User: The target is an ATP synthase A/B type C-terminal domain-containing protein from Tetrapoda: MKSTIEEDMTRNDHANVSNQLYACYAIGKDAQAMKAVVGDEALTSDDLLYLEFLQKFERNFIAQSPCENRTVYETLNIDWQLLQIFSKEMLKRIPQSTLSKFYPQDSAKH

The starting minibinder is: PRRRLTGIEFLLAQFRYTEVGAASQGISPSEFVDRNPFDFDEVYRLYEKYQRGELSEADRAAVRRQFGMSPEEFFDLMDDYAEEVAEELRRELQ

Here is the predicted structure of the unmutated complex.
Amino acid sequence: MKSTIEEDMTRNDHANVSNQLYACYAIGKDAQAMKAVVGDEALTSDDLLYLEFLQKFERNFIAQSPCENRTVYETLNIDWQLLQIFSKEMLKRIPQSTLSKFYPQDSAKH
Amino acid sequence: PRRRLTGIEFLLAQFRYTEVGAASQGISPSEFVDRNPFDFDEVYRLYEKYQRGELSEADRAAVRRQFGMSPEEFFDLMDDYAEEVAEELRRELQ
Repeated sequence: MKSTIEEDMTRNDHANVSNQLYACYAIGKDAQAMKAVVGDEALTSDDLLYLEFLQKFERNFIAQSPCENRTVYETLNIDWQLLQIFSKEMLKRIPQSTLSKFYPQDSAKH
Repeated sequence: PRRRLTGIEFLLAQFRYTEVGAASQGISPSEFVDRNPFDFDEVYRLYEKYQRGELSEADRAAVRRQFGMSPEEFFDLMDDYAEEVAEELRRELQ
């Protein structure tokens, strides 16, 4: 039985997720630069989410680096886990049809 | 060729490529990404083919079209950026 997210995604779905991840990282770097100038208290709540994403992404890199081999397949699975930090509305580069299929189960505010 | 980059290492190198490109154009990294969409899965797949010596002429043309340089030039740049980013992250997180 094949049930993994990566096995069900089209090539276009992969591209949209990769571009979203890339955009989130870039926005996180924008927020990091602003934090250095203005400080944490001037950042919006969205800015703080992008910084959290950035930190988790970079920590994940350090945790795996010396002994880790990763396929593109494994990278994309981790990407969805990281992307769930953001609401679906914030994931603007991913079509709603793709979000409906693959966005990790709604963890709703509980 | 150097040590094979993992997917995450390659993605971080691509982010550095974006930062350099954005700075050269006087725009933010997020705006650069909007203007220059990047298919990470496809480019990393090309990188894996490159590491295996399996790039076709069509693949080589795709790299040159997207990035304006040969696969050898582009992937060597990615190796350089990956090393640079890794060193920076180790300093920041240790």

Where do they meet?

Model: The binder covers a mostly helical target surface, where Tyr22, Tyr25, Phe57 and Phe61 offer aromatic rings, bordered by charged residues such as Asp30, Glu58 and Arg70. All structures and binding effects here are computed, not measured. The starting design serves as the current lead until a variant outranks it.

User: What does L12F do?

Model: Predicted affinity is about the same, so the edit is set aside. In the binder's first helix, Leu12 packs against target Tyr25 and Phe61. Phenylalanine keeps Phe61 but trades Tyr25 for Phe57 and Glu58.

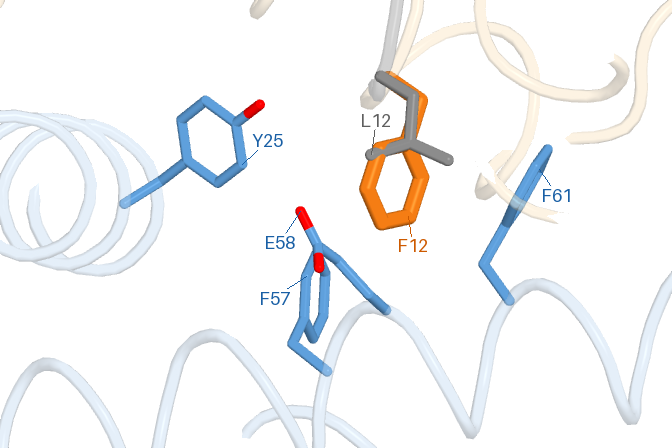
L12F beside target Tyr25, Phe57, Glu58 and Phe61, with the old side chain gray, the new orange and target residues blue. Each close-up shows one of several predicted models, with close polar atoms joined by dashes; the text follows the consensus of the predictions, so the two can differ.

User: And L12F+L93Y?

Model: This variant ranks better and becomes the current lead. Phe12 sits as it does alone. In the binder's last helix, Tyr93 keeps leucine's contacts with target Glu58 and Ile62, reaches Arg59 and hydrogen-bonds to Glu58. Since L12F alone is neutral, tyrosine probably supplies the gain.

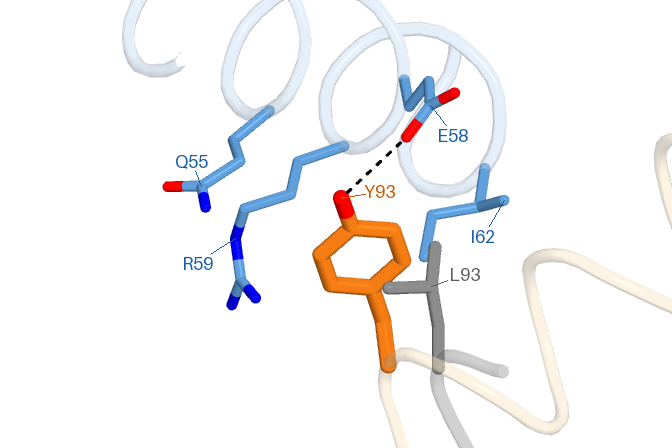
L93Y with target Gln55, Glu58, Arg59 and Ile62.

User: What about I8D?

Model: Computed binding goes up sharply, making this the current lead. Binder Ile8 only leans on target Phe61. Aspartate retains that contact, forms a salt bridge with Arg70 and hydrogen-bonds to Gln64 and Thr75. The carboxylate apparently satisfies polar neighbours that isoleucine cannot.

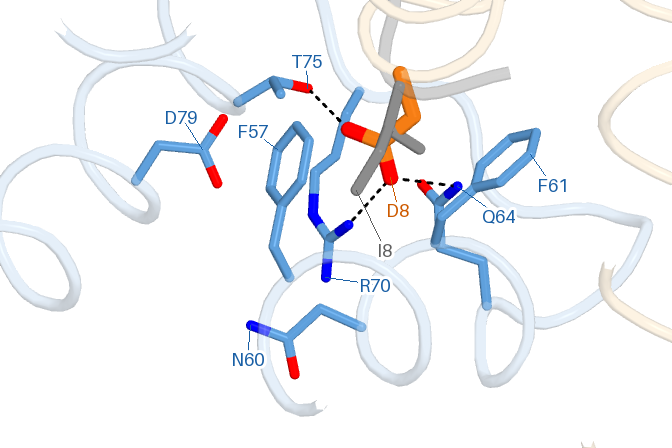
I8D with target Phe61, Gln64, Arg70 and Thr75.

User: How does L11Q+P29Q fare?

Model: Predicted affinity is higher, and both edits join the current lead. Binder position 11 gives up packing on target Val72 and Thr75, now just grazing Leu21 and Phe57. In the second helix, position 29 leaves target Tyr22, keeps Ala26, and gains Lys29 and a backbone hydrogen bond to Asp30. Binder Asp8 loses its bonds to target Thr75. Neither edit can be credited separately.

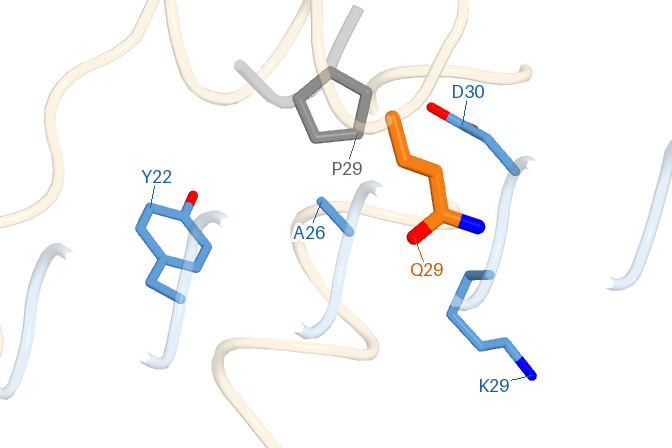
P29Q with target Tyr22, Ala26, Lys29 and Asp30.

User: What happens with S30T+V33A?

Model: The ranking hardly moves, and the current lead stays. In the binder's second helix, Thr30 reproduces serine's packing on target Ile27 and hydrogen bonds to Asp30, as suits another small hydroxyl residue. Binder Ala33 keeps target Tyr22 but loses Ala23.

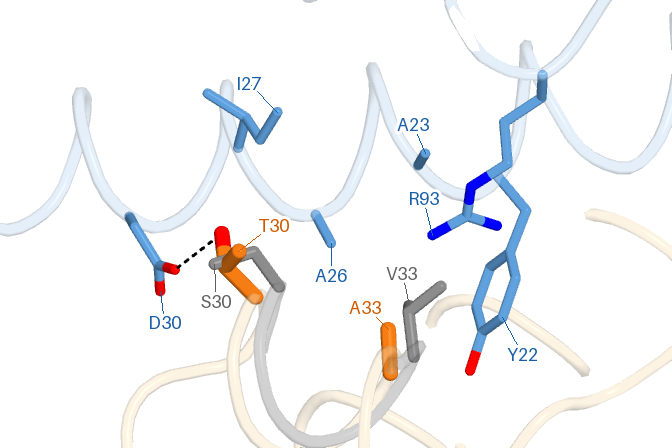
S30T+V33A with target Tyr22, Ala23, Ile27 and Asp30.

User: And V33A alone?

Model: Computed binding is essentially unchanged, so valine remains. The shorter side chain again touches target Tyr22 without reaching Ala23, suggesting that the Ala23 contact is dispensable.

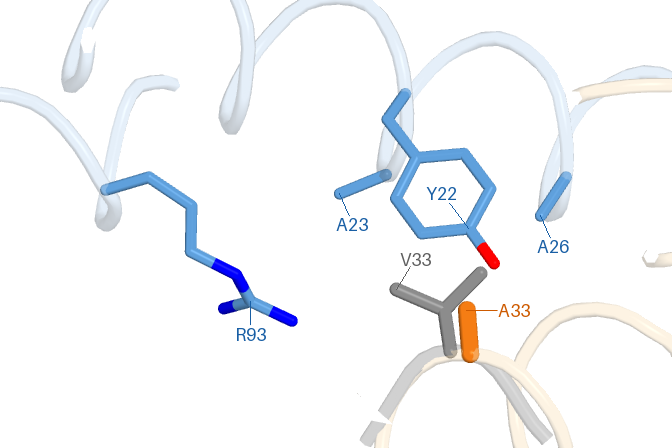
V33A with target Tyr22 and Ala23.

User: What does F12R do?

Model: It ranks far worse and is dropped. Binder Phe12 in the current lead nestles against target Tyr25, Phe57, Glu58 and Phe61, whereas arginine keeps only Phe61. A flexible, charged side chain seems a poor fit for this largely aromatic patch, even with Glu58 nearby.

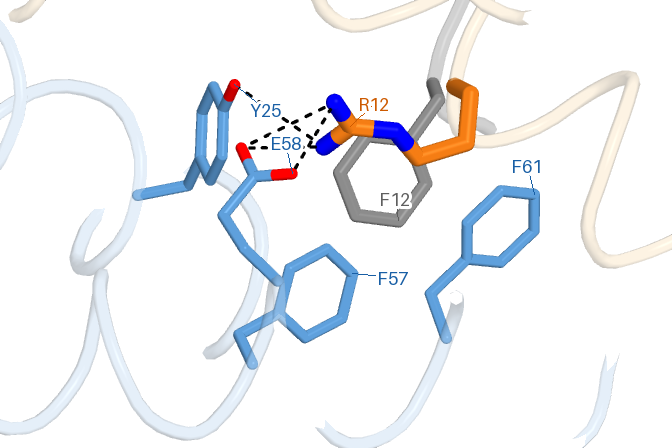
F12R with target Tyr25, Phe57, Glu58 and Phe61.

User: How about T18Q?

Model: Predicted affinity is lower, so threonine stays. In the binder's first helix, Thr18 packs on target Tyr22 and hydrogen-bonds to it, while glutamine only brushes it. Binder Val33 and Phe38 also lose that ring as other residues gain it, so the longer side chain may disturb the surrounding fit.

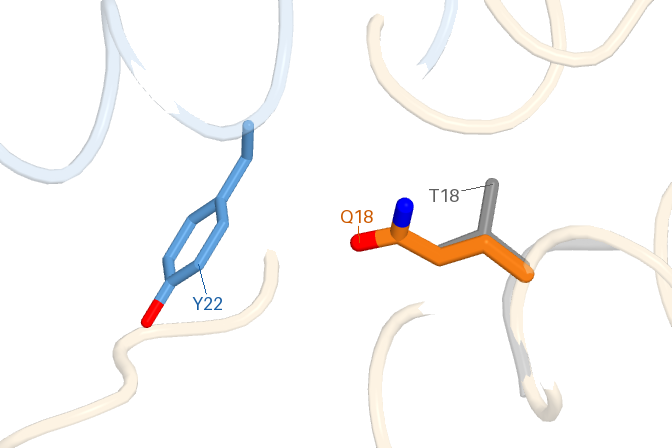
T18Q with target Tyr22.

User: What if Y93L restores the original residue?

Model: Computed binding goes down, and tyrosine is retained. Binder Leu93 still touches target Glu58 and Arg59, with a backbone hydrogen bond to Arg59, but loses Gln55 and the bond to Glu58. This supports a contribution from tyrosine's reach and hydroxyl.

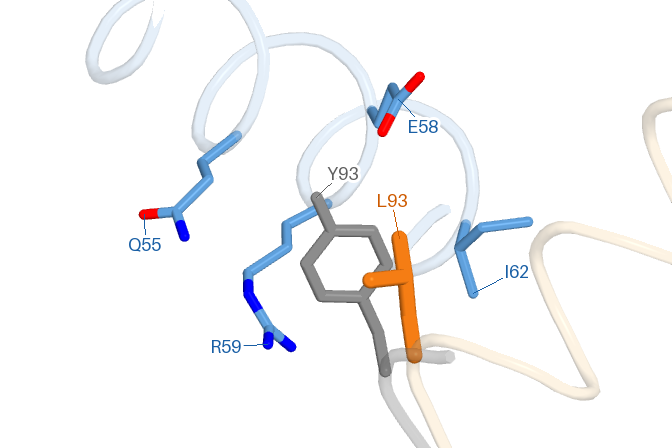
Y93L with target Gln55, Glu58, Arg59 and Ile62.

User: And F12L+S30E?

Model: The pair ranks worse and is discarded. Of phenylalanine's target partners, binder Leu12 keeps only Phe61. Binder Glu30 replaces serine's side-chain hydrogen bond to target Asp30 with a nearby like charge. Lost packing, repulsion or both could be responsible.

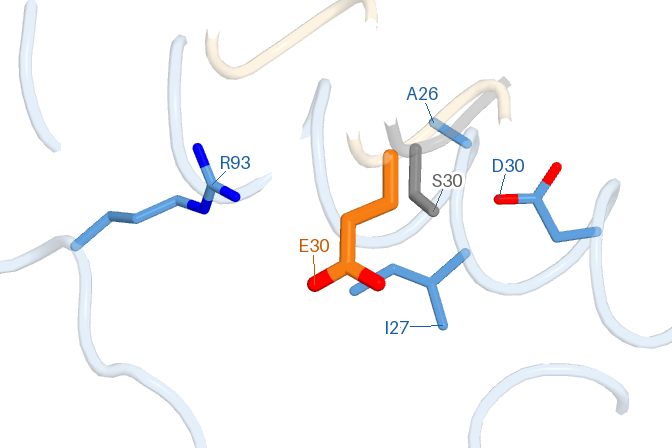
S30E with target Ala26, Ile27, Asp30 and Arg93.

User: What comes of D8E+Q14E?

Model: Predicted affinity holds steady, leaving the current lead in place. Binder Glu8 preserves the links to target Arg70 and Gln64 and adds a hydrogen bond to Thr75, so either acid seems to fit. Binder position 14 largely loses its packing on target Tyr22.

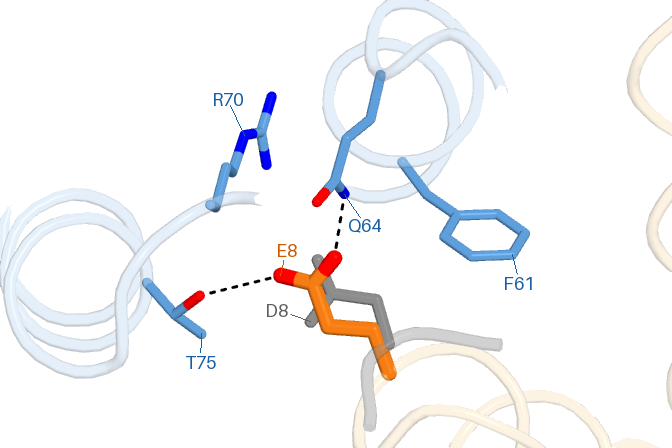
D8E with target Phe61, Gln64, Arg70 and Thr75.

User: How does F15Y+F40Y compare?

Model: It ranks about level and is not adopted. Binder Tyr15, like phenylalanine, lies against target Tyr22, Tyr25 and Phe57. In the third helix, Tyr40 firms up a marginal contact with target Ser18. Neither added hydroxyl finds a hydrogen bond across the interface.

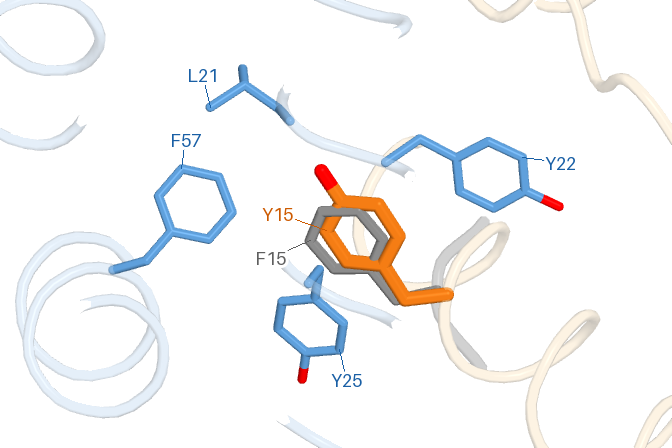
F15Y with target Leu21, Tyr22, Tyr25 and Phe57.

User: What about S28D+Y93Q?

Model: Computed binding goes down steeply, so neither edit is kept. In a binder loop, Ser28 scarcely meets target Asp30, and aspartate presses a like charge against it. Binder Gln93 abandons target Gln55, Glu58 and Arg59 for Ile62. Both changes look unfavourable, but their shares are unknown.

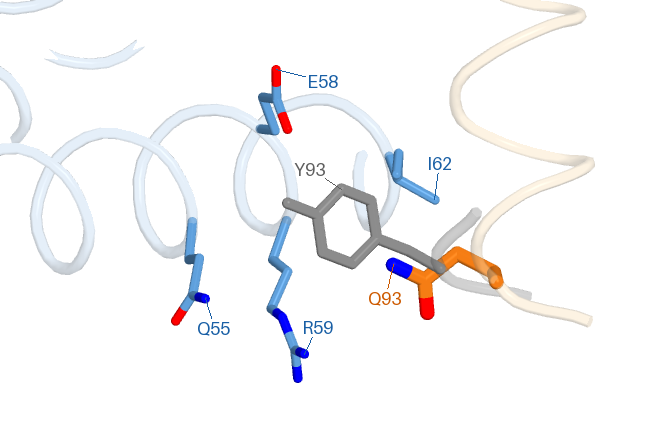
Y93Q with target Gln55, Glu58, Arg59 and Ile62.

User: What does A86V do?

Model: There is no clear change in predicted affinity, and alanine stays. In the binder's last helix, Ala86 skims target Ile62, while the bulkier valine rests on Phe61. That extra packing appears to add little.

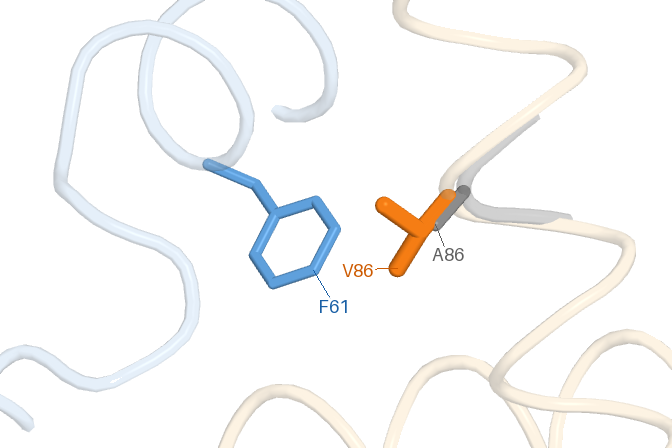
A86V with target Phe61.

User: And F38R?

Model: The variant ranks much the same and is passed over. This binder loop position exchanges packing on target Tyr22 for a hydrogen bond to it, and the two may roughly balance.

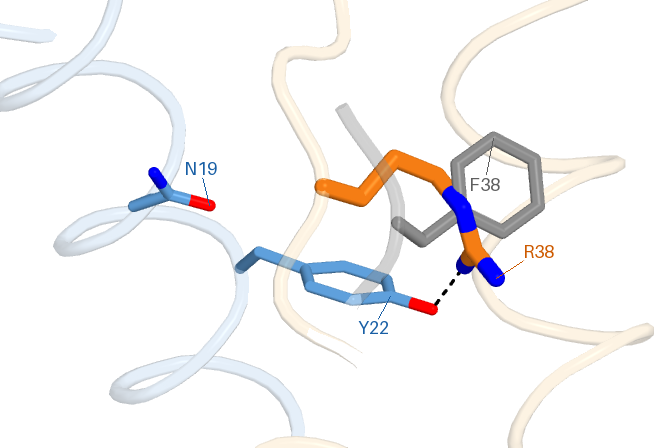
F38R with target Asn19 and Tyr22.

User: How does F15M+Q29L fare?

Model: Computed binding stays level, so the current lead stands. Binder Met15 still covers target Tyr22, Tyr25 and Phe57, suggesting that a ring is optional there. Binder Leu29 keeps glutamine's contacts and adds target Tyr25. Binder Thr18 loses target Tyr22 as binder Gln14 hydrogen-bonds to it, so threonine's bond looks replaceable.

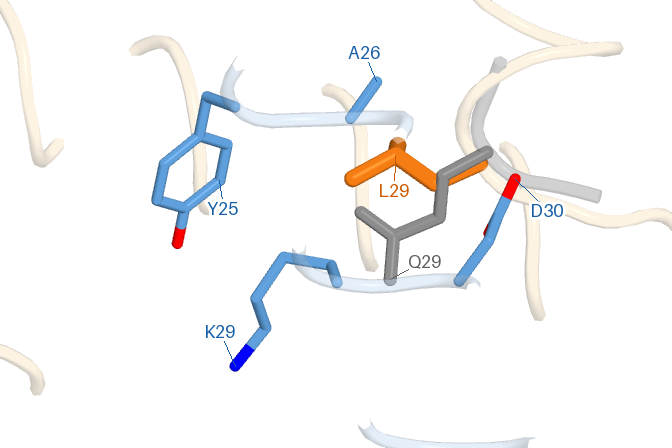
Q29L with target Tyr25, Ala26, Lys29 and Asp30.

User: What happens with E9D+D41Q?

Model: Predicted affinity is lower, and both edits are dropped. Binder Glu9 packs on target Phe61, which the shorter aspartate hardly reaches. In the third helix, Gln41 gives up aspartate's hydrogen bond and packing with target His14, touching Leu76 instead. Either loss could matter.

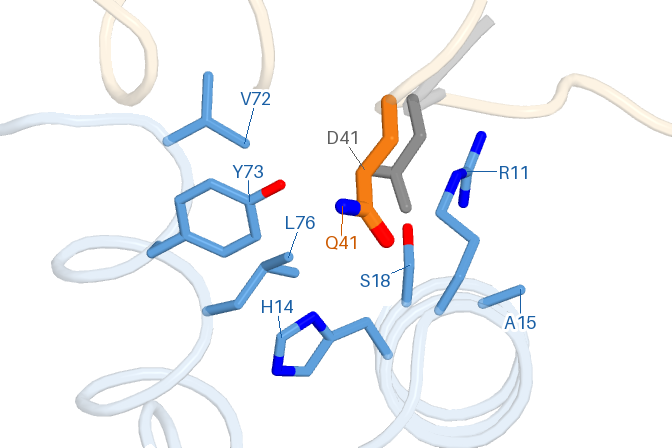
D41Q with target Arg11, His14, Ser18 and Leu76.

User: And T18P+V33A?

Model: It ranks far worse and is not kept. Binder Pro18 touches target Tyr22 but loses the hydrogen bond, and binder Ala33 again misses target Ala23. V33A alone is neutral, which points to proline. Lacking a backbone NH, it may distort the first helix.

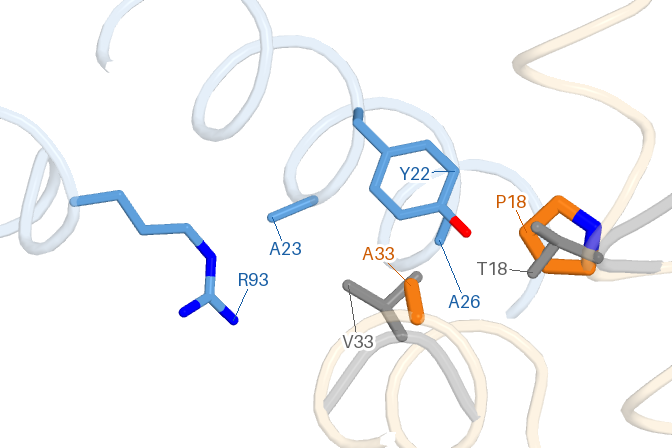
T18P+V33A with target Tyr22, Ala23, Ala26 and Arg93.

User: Which design is best overall?

Model: The variant carrying I8D+L11Q+L12F+P29Q+L93Y ranks far better than the start and has a confidently predicted interface. Its sequence is: PRRRLTGDEFQFAQFRYTEVGAASQGISQSEFVDRNPFDFDEVYRLYEKYQRGELSEADRAAVRRQFGMSPEEFFDLMDDYAEEVAEELRREYQ

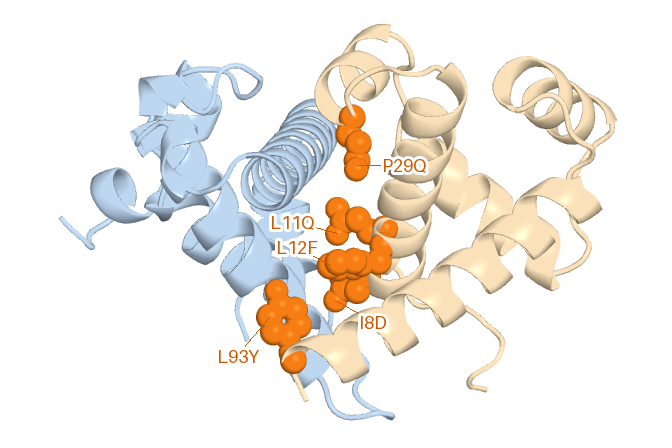
The final complex, with the target pale blue, the binder pale orange and side chains that differ from the start as orange spheres.

User: What does this target want from a binder?

Model: The predictions favor an acid at binder position 8, facing target Arg70 and Gln64, and tyrosine at 93, against target Glu58 and Arg59. They favor hydrophobic side chains at binder 12 and 15 over the target's aromatic patch, with phenylalanine the safest choice at 12 and tyrosine or methionine apparently tolerated at 15. Threonine suits binder 18 beside target Tyr22, and serine or threonine suits binder 30 beside target Asp30.

The binder's Gln11 and Gln29 are supported only as a pair, as is keeping Glu9 and Asp41, while positions 33, 38 and 86 allow some variation. The predictions disfavor arginine at binder 12, glutamine or proline at 18, leucine at 93 and, more tentatively, acids at 28 or 30 next to target Asp30.